# Fitting a nanobody to the helices of CheA

A helical surface that mixes exposed hydrocarbon with acidic and basic side chains poses an awkward chemical problem. A binder has to cover the greasy parts while finding partners for the polar groups it shuts off from water. The surface here belonged to the chemotaxis histidine kinase CheA from Rhodobacterales, and the binder was a nanobody. All structures and binding outcomes below were computed, not measured.

Target sequence: MIEHQKDLSYDDRIAQVRKRFIHTLKDRLDDVLNVVQGEPESSGGETHVRKVHRLLHDMSGNAAMLELDTIEQIVRKGVDIAEHVDTTGADLTQTQITALEAIIQDAHAAAAQLREHYSTL

Starting nanobody: QVQLQESGGGLVEAGGSLRLSCLGSGLSFSIYVMGWFRQAPGKEREFVASISWDGSEINYADSVKGRFTISRDNAKNTVYLQMSSLKPEDTAVYYCAGKYYSRKLVWGQGTQVTVSS

Residues are numbered sequentially along each chain, not by an antibody scheme. Each variant was built on the running best, initially the starting nanobody.

## 1. M34->I and A97->Y

Binder residues M34 in CDR1 and A97 in CDR3 both grazed target M65. Together, the mutations compromised predicted affinity. The variant had no reliable pose, so its contacts were unknown, though a tyrosine may have been too large for alanine's space.

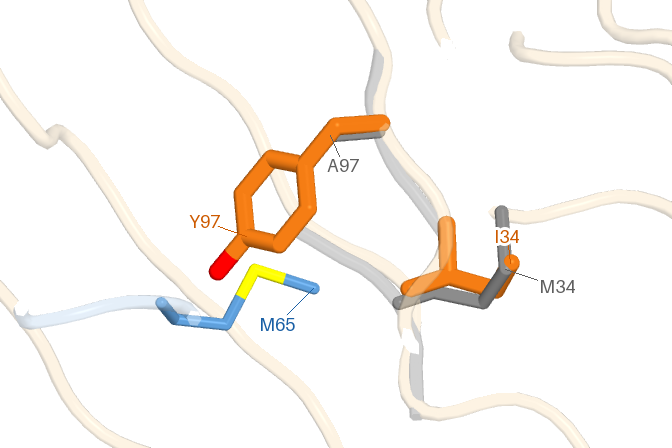
M34->I and A97->Y near target M65, with old side chains gray, new ones orange and target residues blue. Only one of the repeated predictions is pictured each time, with dashes for its possible hydrogen bonds; the discussion ignores those that don't recur across predictions.

## 2. Y32->R, V33->L and S50->K

In CDR1, Y32 brushed target H57 and V33 rested on target G61 and M65. In CDR2, S50 hydrogen-bonded to target N62 and lay against M65. With all three mutations in the binder, predicted affinity fell sharply. No dependable pose emerged, and the blame could not be divided from this variant alone.

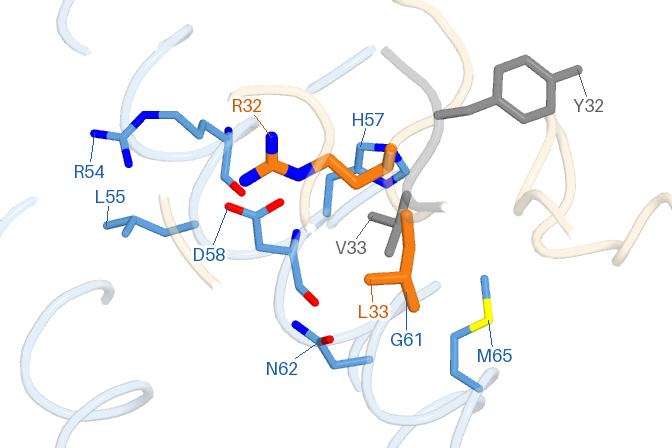
V33->L and Y32->R beside target H57, D58, G61 and M65.

## 3. I31->L, S52->R and Y101->N

I31 in CDR1 made a backbone hydrogen bond to target H57, and S52 in CDR2 skimmed target D58. Y101 in CDR3 lay against target H53 and E83, hydrogen-bonding to the latter. The computed result was a large loss relative to the running best. The pose was uncertain, leaving a lost aromatic ring and a crowded arginine among the possible causes.

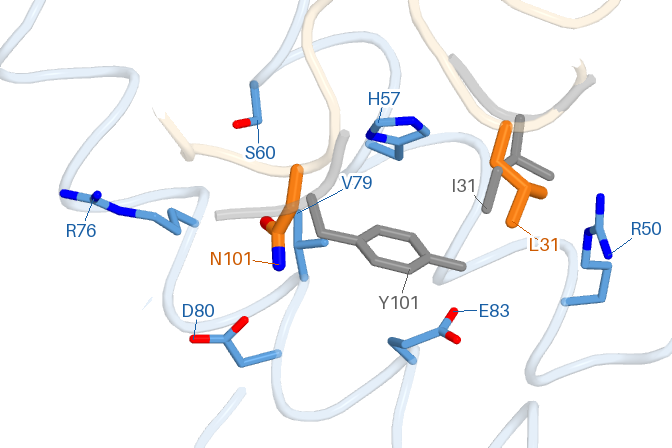
Y101->N and I31->L near target H57, V79, D80 and E83.

## 4. L105->S

L105 in CDR3 leaned on target M65. Against the running best, L105->S greatly lowered predicted affinity and left no convincing pose. Serine is short and polar, so it probably could not replace the leucine's hydrophobic cover over the methionine.

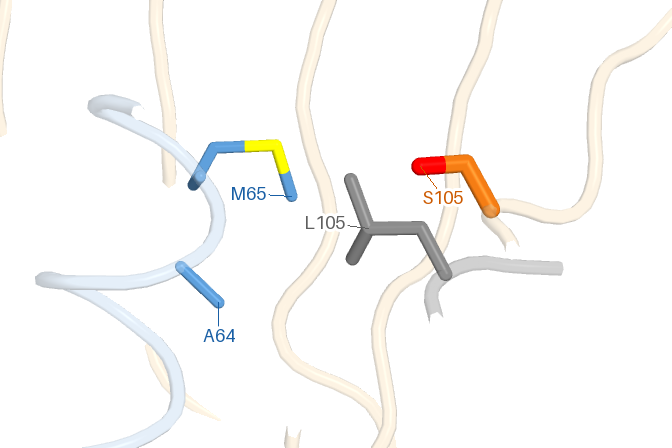
L105->S beside target A64 and M65.

## 5. S50->K

This time S50, the CDR2 partner of target N62 and M65, changed alone. The modelled interaction was severely weakened, and the pose was unresolved. A long, charged lysine likely did not fit where a small hydroxyl had served. This mutation could by itself account for the loss in variant 2.

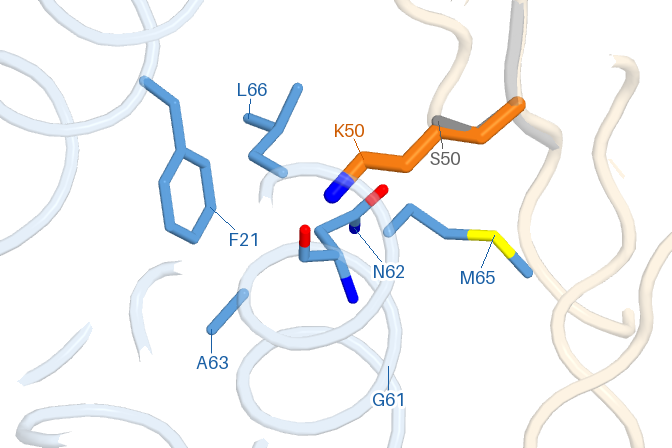
S50->K among target F21, N62, M65 and L66.

## 6. I31->T

I31 in CDR1 reached target H57 through its backbone. The I31->T mutation spared predicted affinity, but offered no clear gain and was not kept. Threonine made the same hydrogen bond, which suggested that the contact did not require isoleucine's side chain.

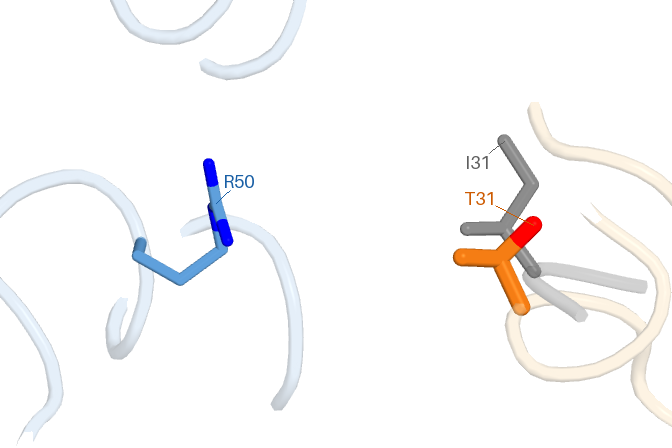
I31->T near target R50.

## 7. S102->N

S102 in CDR3 sat against target R76. With asparagine in its place, predicted affinity held, and the running best was unchanged. N102 had no lasting target contact, so the serine's contact had apparently been worth little.

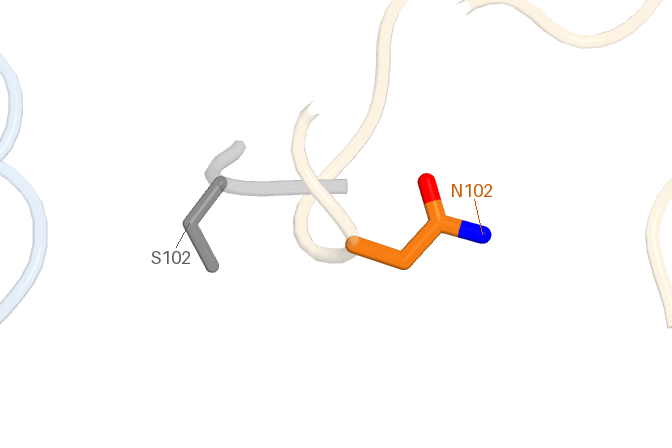
S102->N, with no target residue near enough to be drawn.

## 8. S28->T and K99->Y

S28 in CDR1 had no consistent target contact. K99 in CDR3 lay across target G61, A64 and E72, forming a salt bridge with E72. The computed result was a large gain, and this variant became the running best.

T28 remained unengaged. Y99 kept the lysine's neighbors, extended to target H57 and S60, and hydrogen-bonded to S60 and E72. Binder V33, S52 and W53 also gained contacts with target D58. Glycine and alanine leave a flat patch on a helix that could suit an aromatic ring, making tyrosine the likelier contributor, although neither mutation was tested alone.

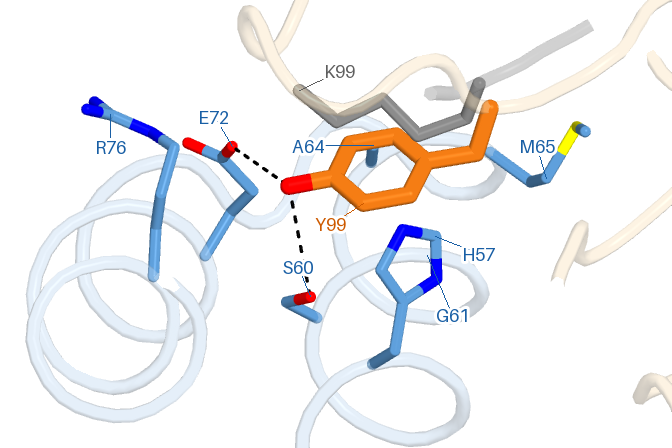
K99->Y beside target H57, S60, G61, A64 and E72.

## 9. S30->I, S52->A and N59->D

S30 in CDR1 grazed target R50. In CDR2, S52 rested on target D58 and N59 hydrogen-bonded to target N62. Relative to the running best, the trio steeply lowered predicted affinity. No trustworthy pose remained to explain why, although two of the mutations altered polar groups facing the same target helix.

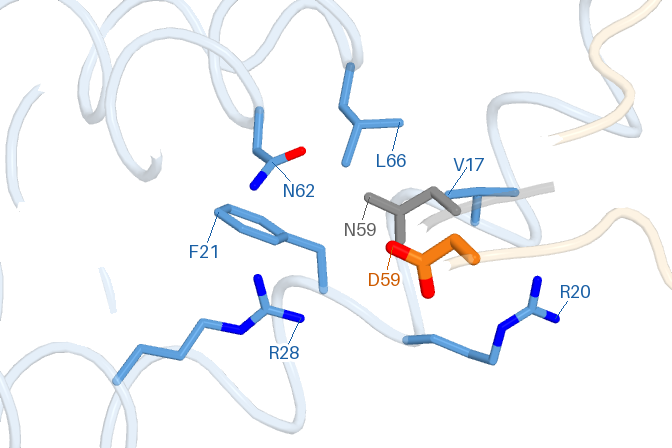
N59->D near target R20, F21, R28 and N62.

## 10. S30->Q, G35->S and L105->T

In CDR1, S30 lightly touched target R50 and G35 just reached target M65, which L105 in CDR3 also covered. The predicted interaction was greatly weakened, with no settled pose. Putting a small polar residue at 105 echoed variant 4, but the other mutations may have contributed.

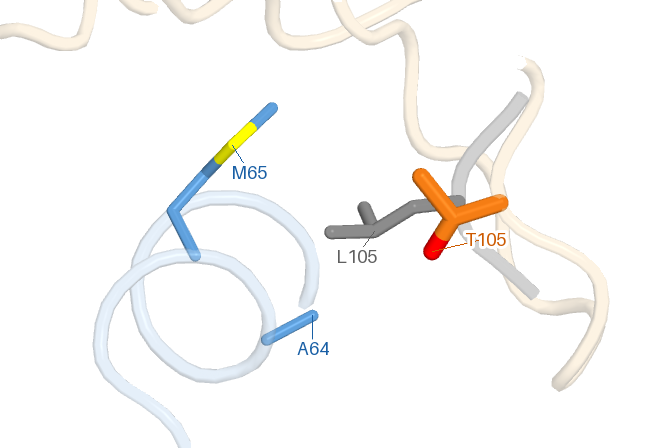
L105->T beside target A64 and M65.

## 11. I31->V and Y99->V

I31 in CDR1 now lay against target H53, while Y99 in CDR3 spanned target H57, S60, G61, A64 and E72. These mutations compromised predicted affinity. V31 had no steady contact, and V99 touched only G61. Valine probably lacked the reach of tyrosine, and had no hydroxyl for hydrogen bonding, though the two effects were not separated.

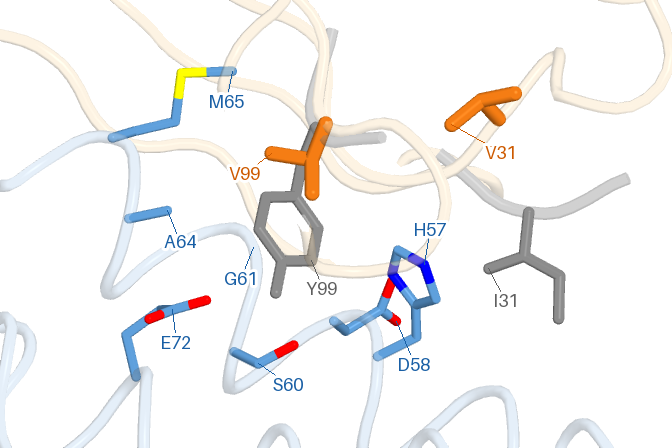
Y99->V and I31->V near target H57, S60, G61 and E72.

## 12. D54->W

D54 in CDR2 formed a salt bridge with target R54 while sitting near the like-charged target D58. When tryptophan replaced it, predicted affinity fell. W54 found no stable partner. Binder W53 picked up contacts with target R50, H53 and H57, but binder V33 and E57 lost some of theirs. The salt bridge had plausibly outweighed the repulsion.

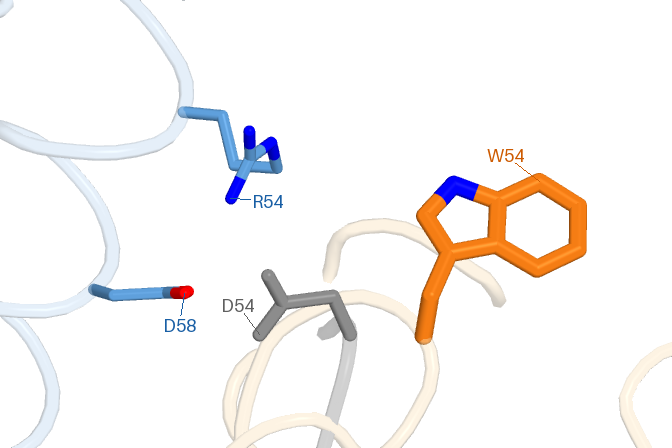
D54->W beside target R54 and D58.

## 13. W53->T

W53 in CDR2 lay against target R54 and made a backbone hydrogen bond to target D58. The computed result was a gain, making this the running best.

T53 kept the backbone bond, nestled against D58 and added a side-chain hydrogen bond to it. In CDR3, Y100 and Y101 gained contacts with target H57, and Y101 also reached target V79. A compact hydroxyl probably suited the carboxylate better than a bulky indole.

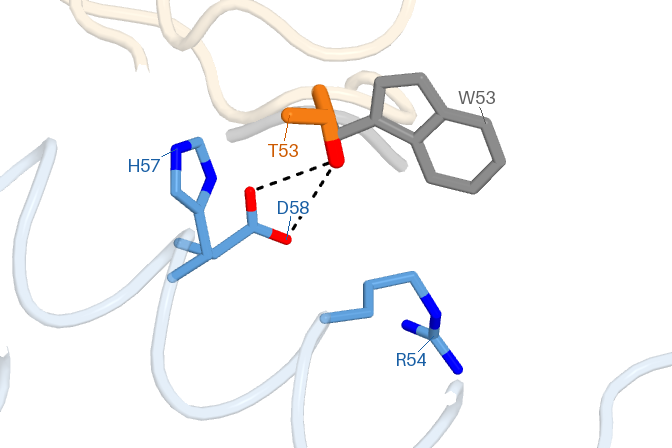
W53->T near target R54, H57 and D58.

## 14. E57->F

E57 in CDR2 made a salt bridge with target R28 and a hydrogen bond to target N62. The mutation kept predicted affinity at baseline and was not carried forward. F57 settled against target F21, T24, R28 and N62, apparently trading polar bonds for packing of similar value.

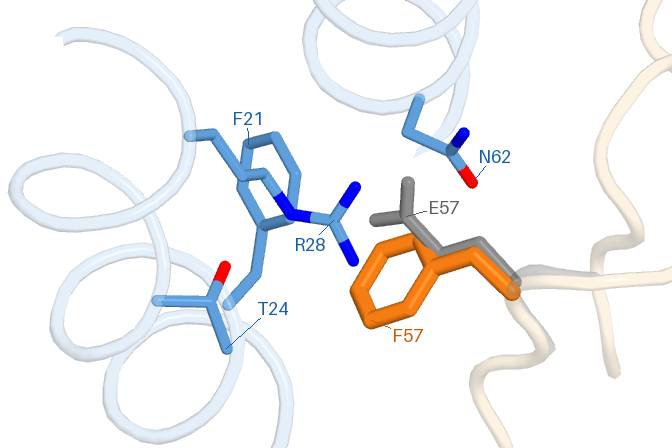
E57->F among target F21, T24, R28 and N62.

## 15. I31->L, T53->R and L105->A

I31 in CDR1 brushed target H57, T53 in CDR2 hydrogen-bonded to target D58, and L105 in CDR3 covered target M65. The modelled interaction was much weakened.

L31 still only brushed H57. R53 lay against H57 and kept just the backbone bond to D58, forming no salt bridge. A105 lost M65, as did binder A97. Uncovering the methionine and removing the threonine hydroxyl could both have mattered.

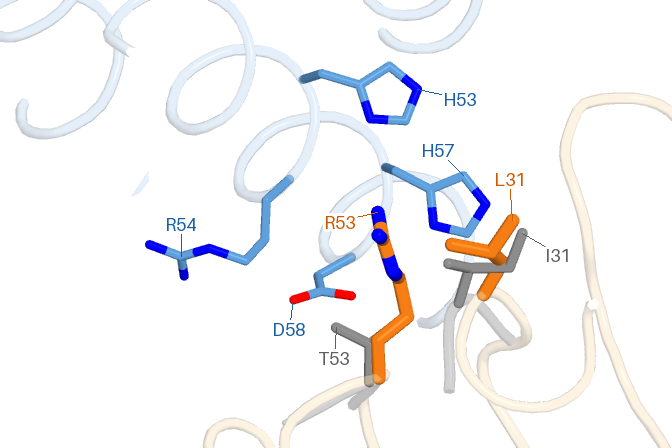
T53->R and I31->L near target H53, R54, H57 and D58.

## 16. I31->D, Y100->G and R103->H

I31 in CDR1 grazed target H57, on which Y100 in CDR3 rested. R103, also in CDR3, pressed against the like-charged target R76. The mutations boosted predicted affinity, and all three were kept.

D31 made a backbone hydrogen bond to H57, while G100 hardly touched it. H103 lay against target R76 and V79 and hydrogen-bonded to target D80. Binder Y101 gained packing on target H53 and H57 but lost its backbone bond to H57 and its contact with D80, and binder Y99 lost its bond to target S60. Relief of charge repulsion was a plausible benefit, but no mutation was isolated.

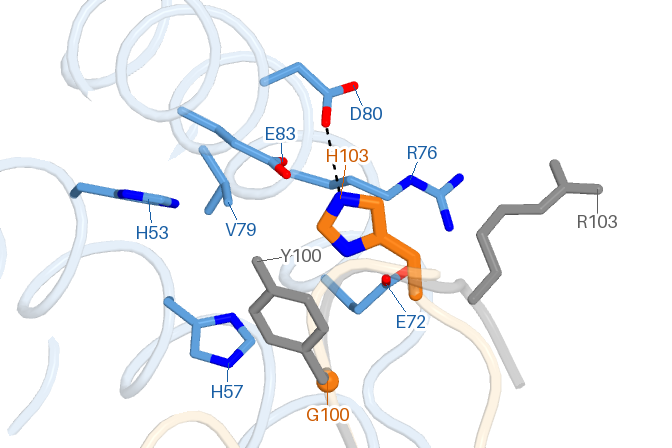
R103->H and Y100->G near target H57, R76, V79 and D80.

## The resulting design

The overall best was variant 16, carrying S28->T, I31->D, W53->T, K99->Y, Y100->G and R103->H. It had a confidently modelled interface and was predicted to bind far better than the starting nanobody.

Final nanobody: QVQLQESGGGLVEAGGSLRLSCLGSGLTFSDYVMGWFRQAPGKEREFVASISTDGSEINYADSVKGRFTISRDNAKNTVYLQMSSLKPEDTAVYYCAGYGYSHKLVWGQGTQVTVSS

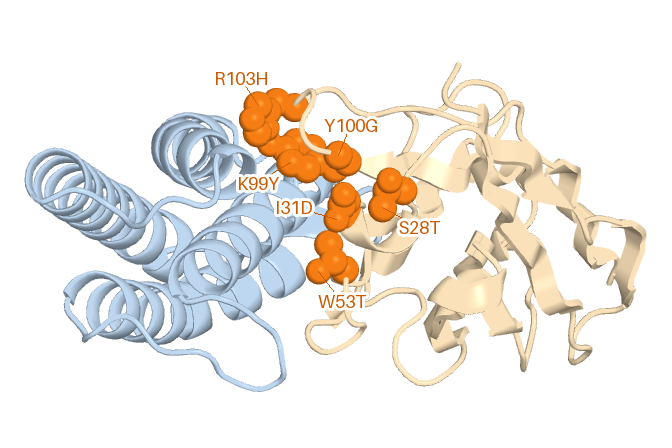
The final complex, with the target pale blue, the binder pale orange and the mutated side chains as orange spheres.

## What this target wants

The predictions favor hydrophobic cover for target M65, supplied by binder V33, F37, F47, A97 and L105. They favor leucine at 105 and the small serine at 50, beside target N62. Framework residues E46, F47, Y60 and D62 also engaged the target helix spanning Y10 to R20, though they were never varied.

Around target D58, the predictions favor threonine at binder position 53 and an aspartate at 54 to pair with target R54. Binder position 57 accepted either glutamate or phenylalanine, and small swaps at 31 and 102 were tolerated. On evidence from combined mutations, they also favor tyrosine at 99 over target G61 and A64, tyrosine retained at 101, and histidine at 103 beside target R76 and D80.

The changes to avoid, by these predictions, are a small or polar residue at binder position 105, lysine at 50, tryptophan at 54 and, less certainly, a short side chain at 99.